Substitutions in a minibinder against Encephalitozoon POP5

A phenylalanine on a surface helix distinguished the binding site on the target, ribonuclease P/MRP protein subunit POP5 from Encephalitozoon. Nearby strands offered basic side chains and exposed backbone. All structures and outcomes here were computed rather than measured, so every binding effect is a prediction.

Target sequence: MVRIKARYIVVKLRFEGNGSMPGREMLGSVIRSRVCTDYGIHVLSMVGSLVVVEYLPHNQVAVVRCDAPACKYVLFTIATIGEVSDLKCSMSVLWVSGILKRAMRRILRYVEKERVRK

Starting binder, 67 residues: EREREREREYEREMLSLIKQLKEVVKGDREFIREFIRRMEELLEEGRMERKRNSLRKAIEELRRMLQ

Predicted starting complex, target first:
Amino acid sequence: MVRIKARYIVVKLRFEGNGSMPGREMLGSVIRSRVCTDYGIHVLSMVGSLVVVEYLPHNQVAVVRCDAPACKYVLFTIATIGEVSDLKCSMSVLWVSGILKRAMRRILRYVEKERVRK
Amino acid sequence: EREREREREYEREMLSLIKQLKEVVKGDREFIREFIRRMEELLEEGRMERKRNSLRKAIEELRRMLQ
């Protein structure tokens, strides 16, 4: 049996307002719930493994892990989400990788690039 | 000026999404049509106001993928 490949989605976050930023678990839960809202219960089993594996709230970036067959649904949801709990939040997909190490390098490069711009 | 820069950011990010989606979907035309339909619904509902222009451009790009 071939193992189901994972996908690692590098996500830019833009939180607006003065509310507290969500924790890692809340962020993952909101994304998972919105995939189910967007696509219905038949996608639910495909996103059961979805988890935020890296989250730098002050740098406003995260890495979301999901199974490869779910990735297309997760991409739509991430691109169209407008809030996390009560906090307005815009999300953008920066990169998708099948390898965690590559996704982590992309996040570090993004963080360093933003630090220099400021 | 700042508003134009924000719109360019959203456009760039949306094109990145399309590029990544192209690799993930691999020619599933039915999924792409559904993706377009869902984006069009968001525009009609007045949702995603800040990304309206980038969303339109994404729809155009997705339609080109179907041709």
């Amino acid at each position: 049996m071939v193992r189901i490949k994972a996908r690692y989605i590098v996500v830019k976050l833009r939180f607006e307002g003065n509310g507290s930023m969500p924790g890692r678990e809340m962020l993952g839960s909101v994304i998972r719930s919105r995939v189910c809202t967007d696509y219905g219960i038949h996608v639910l089993s495909m996103v059961g493994s979805l988890v935020v594996v890296e989250y730098l709230p002050h740098n406003q970036v995260a890495v979301v892990r999901c199974d490869a067959p779910a990735c297309k649904y997760v991409l739509f949801t991430i691109a169209t989400i407008g809030e996390v709990s009560d906090l307005k939040c815009s999300m953008s997909v920066l990169w998708v990788s099948g390898i965690l190490k590559r996704a982590m390098r992309r996040i570090l490069r993004y963080v360093e690039k933003e630090r220099v711009r400021k | 000026e700042r508003e134009r820069e924000r719109e360019r950011e959203y456009e760039r990010e949306m094109l990145s999404l399309i590029k990544q989606l192209k690799e993930v979907v691999k020619g599933d035309r039915e999924f792409i049509r559904e993706f377009i339909r869902r984006m069009e619904e968001l525009l009609e509902e007045g949702r995603m106001e800040r990304k309206r222009n980038s969303l339109r451009k994404a729809i155009e790009e997705l339609r080109r993928m179907l041709q």

The binder's first helix ran from target R14, along the strand bearing S92 to V96, to target K72 and L75. Its second helix covered the phenylalanine, target F76, and the following loop lay against target T80. Below, substituted residues belong to the binder and their contact partners to the target. Substitutions were made in groups, so no outcome could be assigned to just one.

Trial 1. The starting design received D28E, R37K and R38Y. Loop residue D28 had formed a salt bridge with target K72. In the second helix, R37 had no steady contact, while R38 hydrogen-bonded to the target D38 backbone and rested on Y39 and F76. Relative to the start, the substitutions seemed in the model to strongly disfavor complex formation. The variant could not be placed reliably, leaving no new contacts to explain the result.

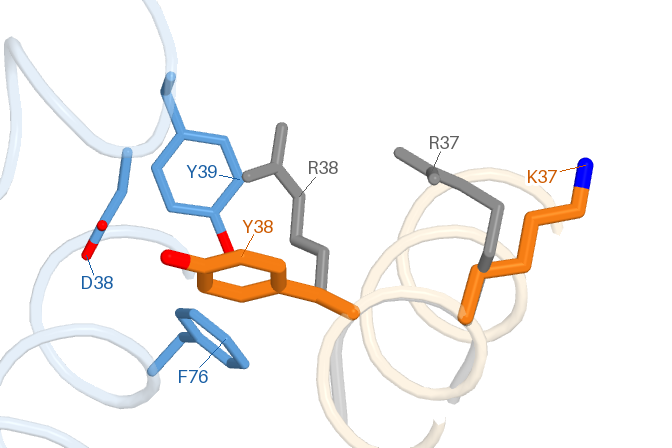
R38Y and R37K, overlaid on the earlier design's pose near target D38, Y39 and F76, with old side chains gray, new ones orange and target residues blue. Throughout, dashed lines are the polar contacts of just the one model drawn; the text goes by what most predictions agree on, which may be fewer bonds.

Trial 2. S16N, L17F and L42V were made in the starting design. In the first helix, S16 had bonded to the target L94 backbone and L17 had touched L75 and V93; second-helix L42 had touched T80. With these substitutions, the complex was predicted to be more stable, and they were kept. N16 bonded to the backbone of both V93 and L94, F17 additionally reached A79, and V42 retained T80. An amide able to donate and accept hydrogen bonds probably suited the exposed strand, and the ring may have buried more nonpolar surface.

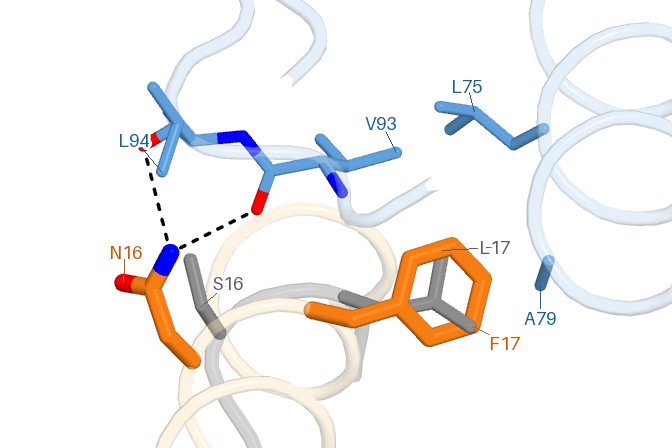
L17F and S16N with target L75, A79, V93 and L94.

Trial 3. Q20N, M48N and R50E came next. First-helix Q20 had lain against target V93 and W95 and bonded to the V96 backbone; in the loop, M48 had touched T80 and R50 had paired with E16. Predicted affinity was reduced. N20 kept the backbone bond but lost V93 and W95, and N48 traded T80 for the I81 backbone. E50 paired with K88 but sat near E16, suggesting that repulsion added to the lost packing.

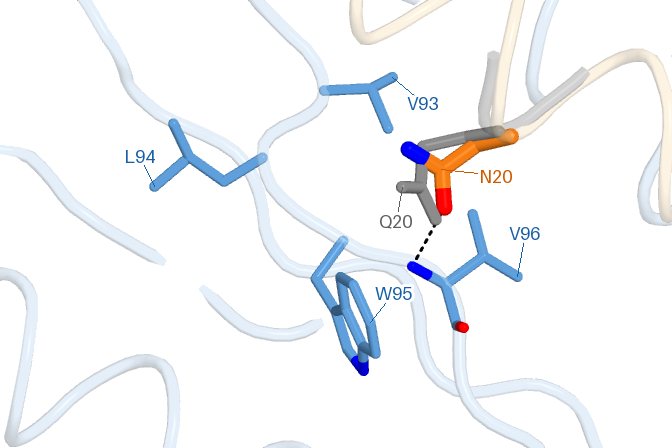
Q20N with target V93, L94, W95 and V96.

Trial 4. E9Y, E13H and K51T replaced three charged residues. Both first-helix glutamates had formed salt bridges with target K12 and R14, E13 also bonding to S92, while loop residue K51 had bonded to the M91 backbone. The model suggested that recognition was greatly hindered. Y9 merely rested on R14, H13 on S92, and T51 had no steady partner. Losing the acids opposite this basic patch was the likely cost.

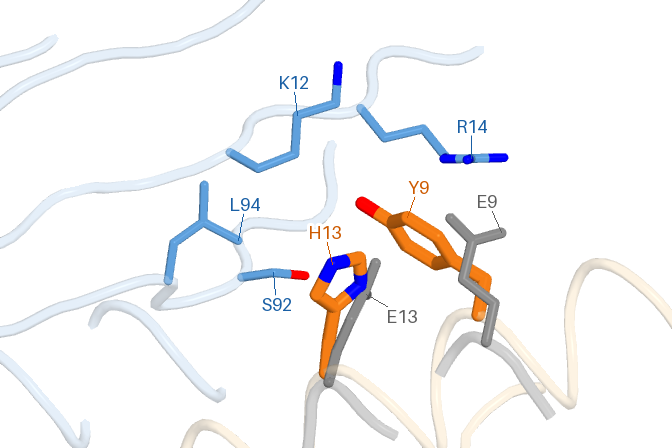
E13H and E9Y with target K12, R14, S92 and L94.

Trial 5. E9D, Y10Q and N16T altered the first helix, where E9 had paired with target K12 and R14, Y10 had leaned on R14, and N16 had bonded to the strand backbone. The variant showed a large loss in computed affinity. All three new residues only grazed the target. Aspartate preserved the charge without the salt bridges, suggesting that reach also mattered.

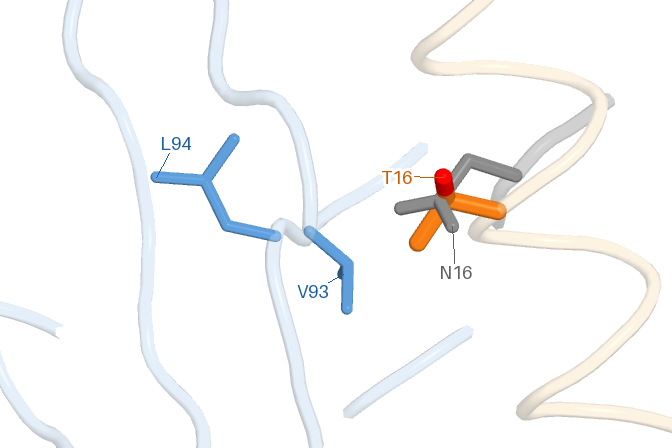
N16T with target V93 and L94.

Trial 6. F35T and E41R in the second helix accompanied M48V. F35 had touched target F76, M48 had touched T80, and E41 had no steady partner. Once these were in the sequence, predicted affinity was higher, and they were carried forward. T35 and V48 kept the same partners, and R41 remained free. Binder F17 gained target F76, and binder L21 and V25 gained K72, so the smaller side chains may have let the first helix settle closer.

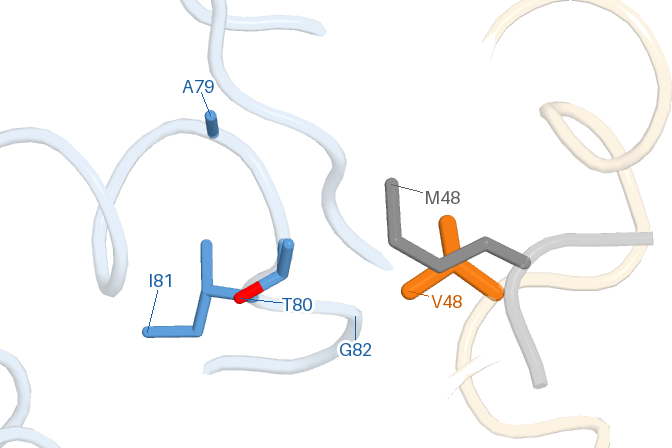
M48V with target A79, T80, I81 and G82.

Trial 7. E13G, F31M and R47H were combined. E13 had engaged target K12, R14 and S92, and second-helix F31 had covered K72 and Y73. Loop residue R47, though close to the like-charged R34, had paired with D38 and hydrogen-bonded to T80. Relative to the best design so far, the set was predicted to strongly disfavor complex formation. No dependable pose emerged; removing polar anchors at separate points was a plausible cause.

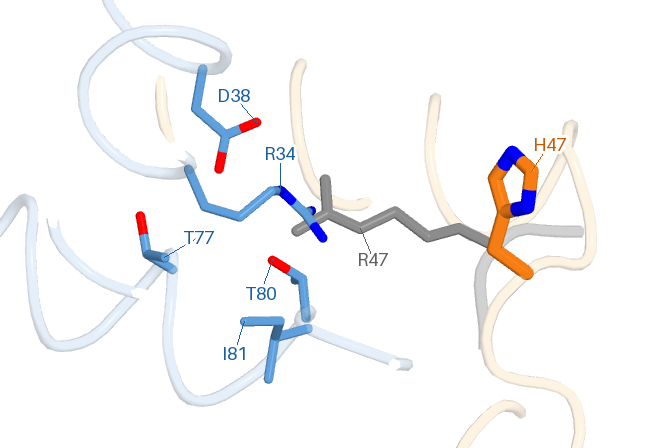
R47H with target R34, D38, T77, T80 and I81.

Trial 8. E13S, R47K and R50N changed the residues that had formed salt bridges with target K12 and R14, D38, and E16, respectively. The resulting complex was expected to be much less stable. S13 touched S92 and bonded to the V93 backbone, K47 had no steady contact, and N50 only brushed S90. The vanished salt bridges probably accounted for much of the loss, and lysine's charge did not preserve arginine's contacts.

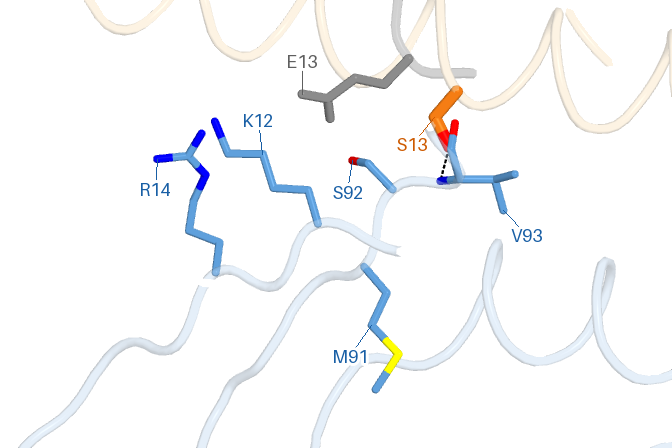
E13S with target K12, R14, M91, S92 and V93.

Trial 9. F17L, V24F and F31V redistributed nonpolar bulk. F17 had touched target L75, F76, A79 and V93; first-helix V24 had touched C71, K72 and L75; F31 had covered K72 and Y73. Modelled affinity was sharply reduced. L17 lost F76, and V31 only skimmed K72. F24 reached R7 and V96, which apparently did not repay the thinner coverage of the target helix.

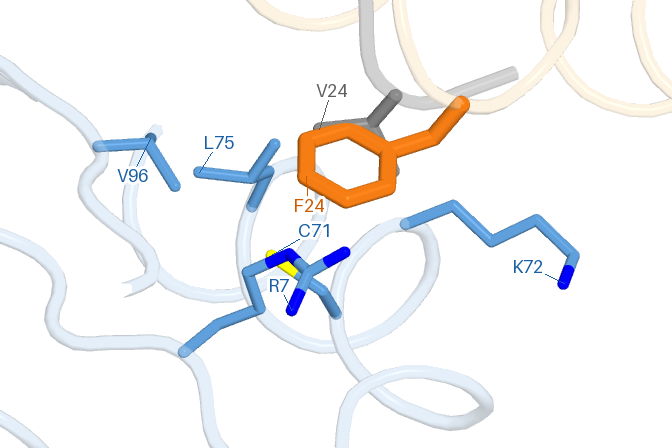
V24F with target R7, C71, K72, L75 and V96.

Trial 10. K19R, Q20L and V25T fell in the first helix. K19 had no steady contact, Q20 had touched target V93, W95 and V96 with a backbone bond to the last, and V25 had touched K72. The model suggested enhanced recognition, and this became the best design so far. L20 lay on V93 and V96 without the bond, T25 kept K72, and R19 stayed free. Leucine may have suited the two valines better than a polar amide, although the contacts showed no clear gain.

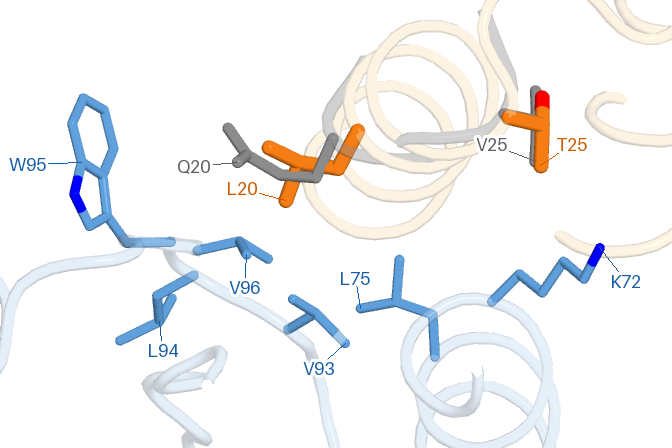
Q20L and V25T with target K72, L75 and V93 to V96.

Trial 11. E13G, F17L and K51E followed. E13 had engaged target K12, R14 and S92, F17 had touched L75, F76 and A79, and K51 had bonded to the A79 and M91 backbone. The variant gave a large predicted loss in affinity. G13 scarcely reached the target, L17 lost F76, and E51 bonded to S90 instead. Missing salt bridges and reduced packing probably both contributed.

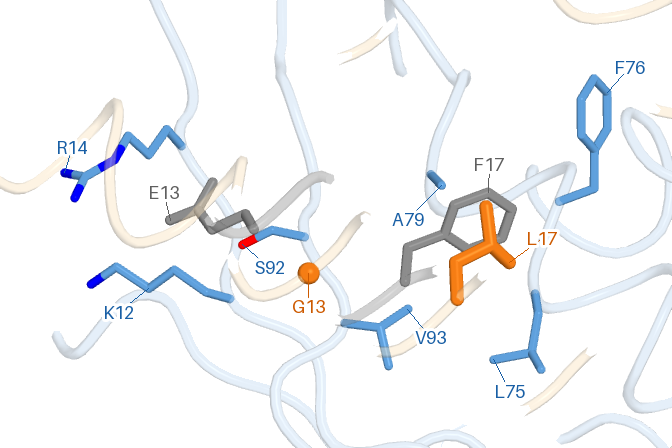
F17L and E13G with target K12, R14, L75, F76, A79 and S92.

Trial 12. N16L, F31S and L55A were introduced. N16 had bonded to the backbone of target V93 and L94, F31 had covered K72 and Y73, and third-helix L55 had grazed T80. With these in place, expected affinity was lower. L16 rested on L94, S31 hydrogen-bonded to K72, and A55 had no steady contact. A leucine side chain cannot bond to backbone, nor can serine cover a ring's area, which may explain the decline.

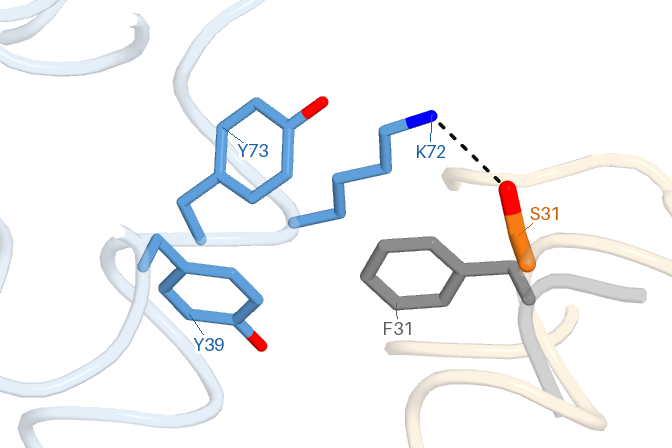
F31S with target Y39, K72 and Y73.

Trial 13. L20P, V24H and R47K replaced residues that had contacted, in turn, target V93 and V96; C71, K72 and L75; and D38 and T80. Against the best design so far, they seemed in the model to disfavor complex formation. P20 touched L75 and V96, H24 bonded to R7 while keeping C71, and K47 again found no steady partner. The lost arginine contacts and proline's tendency to disrupt helices were likely causes.

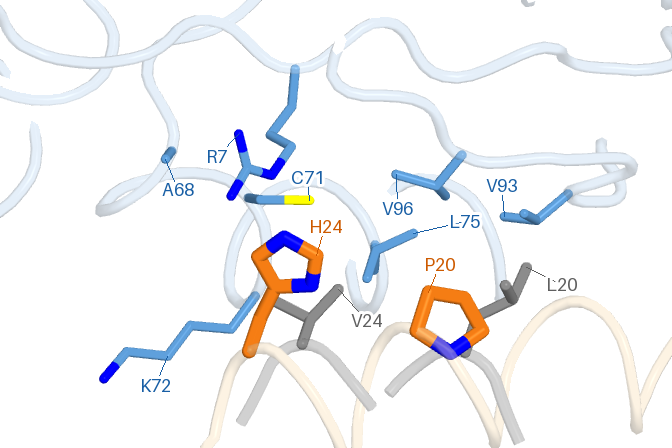
V24H and L20P with target R7, C71, K72, L75, V93 and V96.

Trial 14. E9K, V24M and V48I were tested. E9 had paired with target K12 and R14, V24 had touched C71, K72 and L75, and V48 had touched T80. The complex was predicted to be less stable. M24 and I48 kept those partners, whereas K9 sat near R14 and R117, and binder E13 lost its bridge to K12. Charge repulsion was the simplest inference.

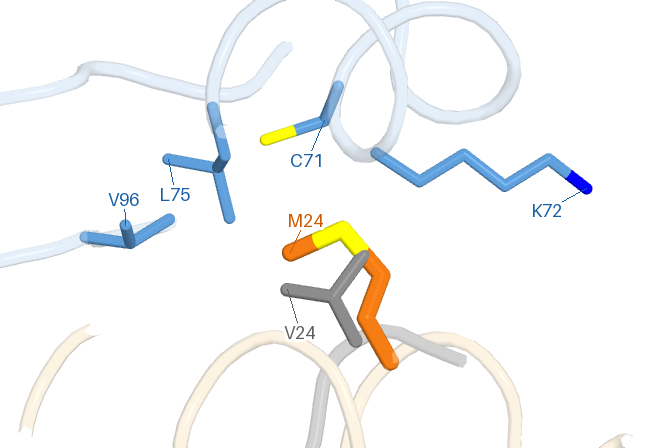
V24M with target C71, K72, L75 and V96.

Trial 15. Y10E, N16Q and V48F changed residues that had met target R14, the V93 and L94 backbone, and T80, respectively. Computed affinity was greatly reduced. E10 gained a salt bridge with R14, but Q16 bonded only to L94, F48 shifted to G82, and binder R47 lost its bridge to D38. The bulky ring may have displaced the loop, outweighing the added charge pair.

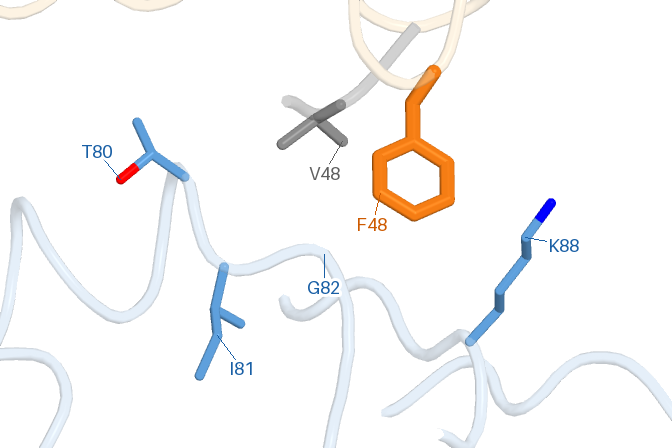
V48F with target T80, I81, G82 and K88.

Trial 16. V24I accompanied the second-helix substitutions M39K and V42Q. V24 had touched target C71, K72 and L75, M39 had touched F76, and V42 had touched T80. The model indicated severely hindered recognition. K39 paired with D38, bonded to T80 and still touched F76, while Q42 bonded to D38. I24 exchanged C71 and L75 for V96, and binder L20 lost both target valines. The new polar contacts probably failed to offset the disturbed packing of the first helix.

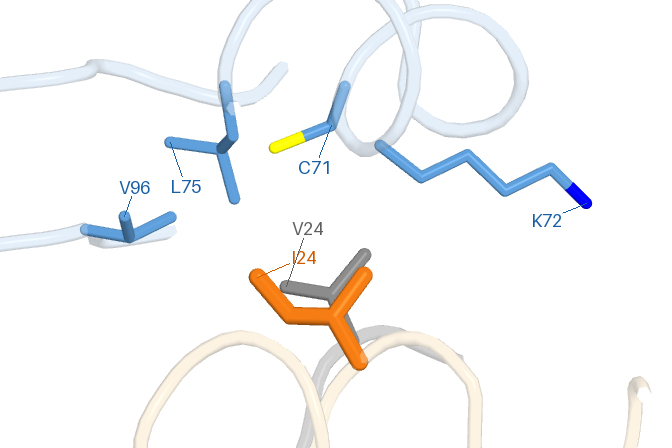
V24I with target C71, K72, L75 and V96.

Trial 17. E13Q, N16L and F31Y were made together. E13 had engaged target K12, R14 and S92, N16 the strand backbone, and F31 both K72 and Y73. The variant showed a predicted loss in affinity. Y31 kept its packing and added hydrogen bonds to Y39 and the K72 backbone, but Q13 only rested on S92 and L16 on L94. Their lost polar contacts likely outweighed anything the hydroxyl supplied.

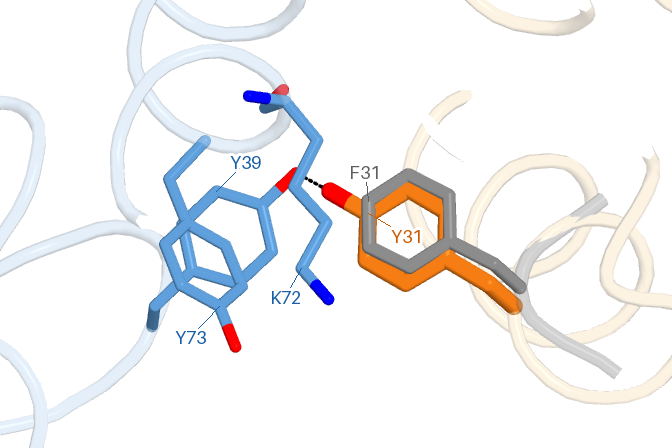
F31Y with target Y39, K72 and Y73.

Trial 18. F17L, R38K and V48F were applied. F17 had touched target L75, F76 and A79, R38 had contacted D38, Y39 and F76, and V48 had touched T80. Once they were in the sequence, modelled affinity was much lower. K38 reproduced the arginine's contacts, but L17 lost F76, F48 spread onto I81 and G82, and binder V42 lost T80. Too little bulk at position 17 and too much at 48 seemed the likelier causes.

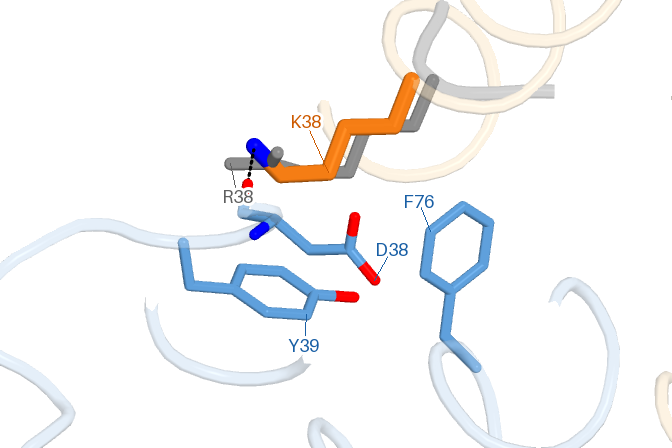
R38K with target D38, Y39 and F76.

Trial 19. R6D and M14F in the first helix joined R47D. R6 had lain against the like-charged target R14, M14 had grazed A79, and R47 had held D38 and T80. Relative to the best design so far, the set was predicted to disfavor complex formation. D6 had no steady contact, F14 still only grazed A79, D47 brushed K88, and binder V48 lost T80. An acid facing target D38 may have loosened the loop.

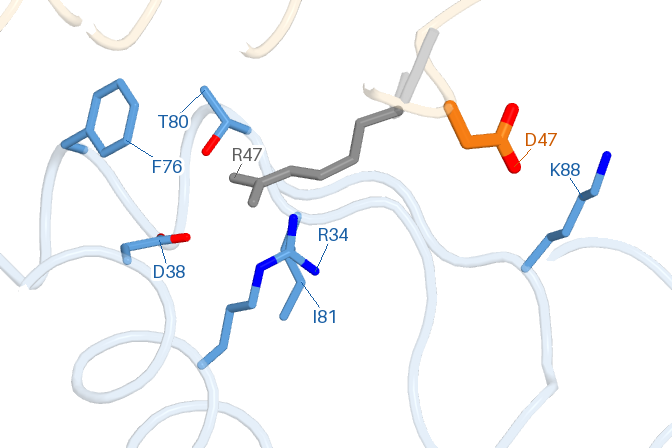
R47D with target R34, D38, F76, T80, I81 and K88.

The best design overall came from trial 10 and carried S16N, L17F, K19R, Q20L, V25T, F35T, E41R, L42V and M48V. It was predicted to bind far better than the start, with a confidently modelled interface.

Final binder: EREREREREYEREMLNFIRLLKEVTKGDREFIRETIRRMERVLEEGRVERKRNSLRKAIEELRRMLQ

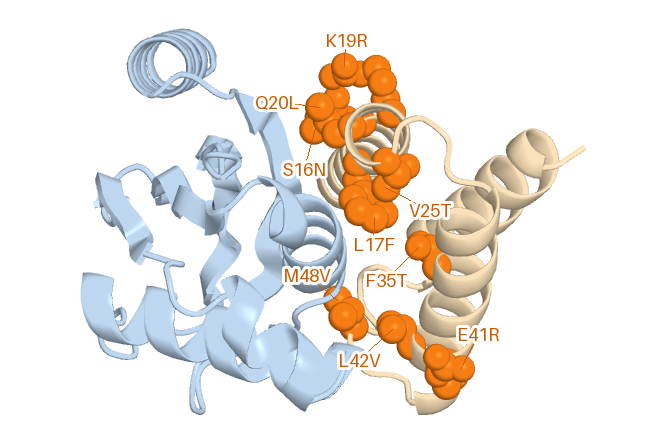
The final complex, with the target pale blue, the binder pale orange and side chains differing from the start as orange spheres.

Although no substitution was tested alone, the predictions favored a nonpolar center flanked by polar anchors. On the strand side, they favored glutamates at binder positions 9 and 13, long enough to pair with target K12 and R14, along with Y10 against R14 and N16 bonding to the V93 and L94 backbone. In the center, they favored F17 over target L75, F76 and A79, L20 against V93 and V96, a compact V24 beside C71, and an aromatic ring at position 31 over K72 and Y73. Around target F76 and T80, they favored modest side chains at binder positions 35, 42 and 48, with M39 retained. In the loop, they favored R47 for target D38 and T80, R50 for E16, and K51 for nearby backbone.

The predictions disfavored designs that removed, shortened or reversed those two glutamates, replaced R47 even with lysine, returned position 17 to leucine, enlarged V24 or V48, or put proline in the first helix. New polar contacts generally did not compensate for disrupting the established anchors and packing.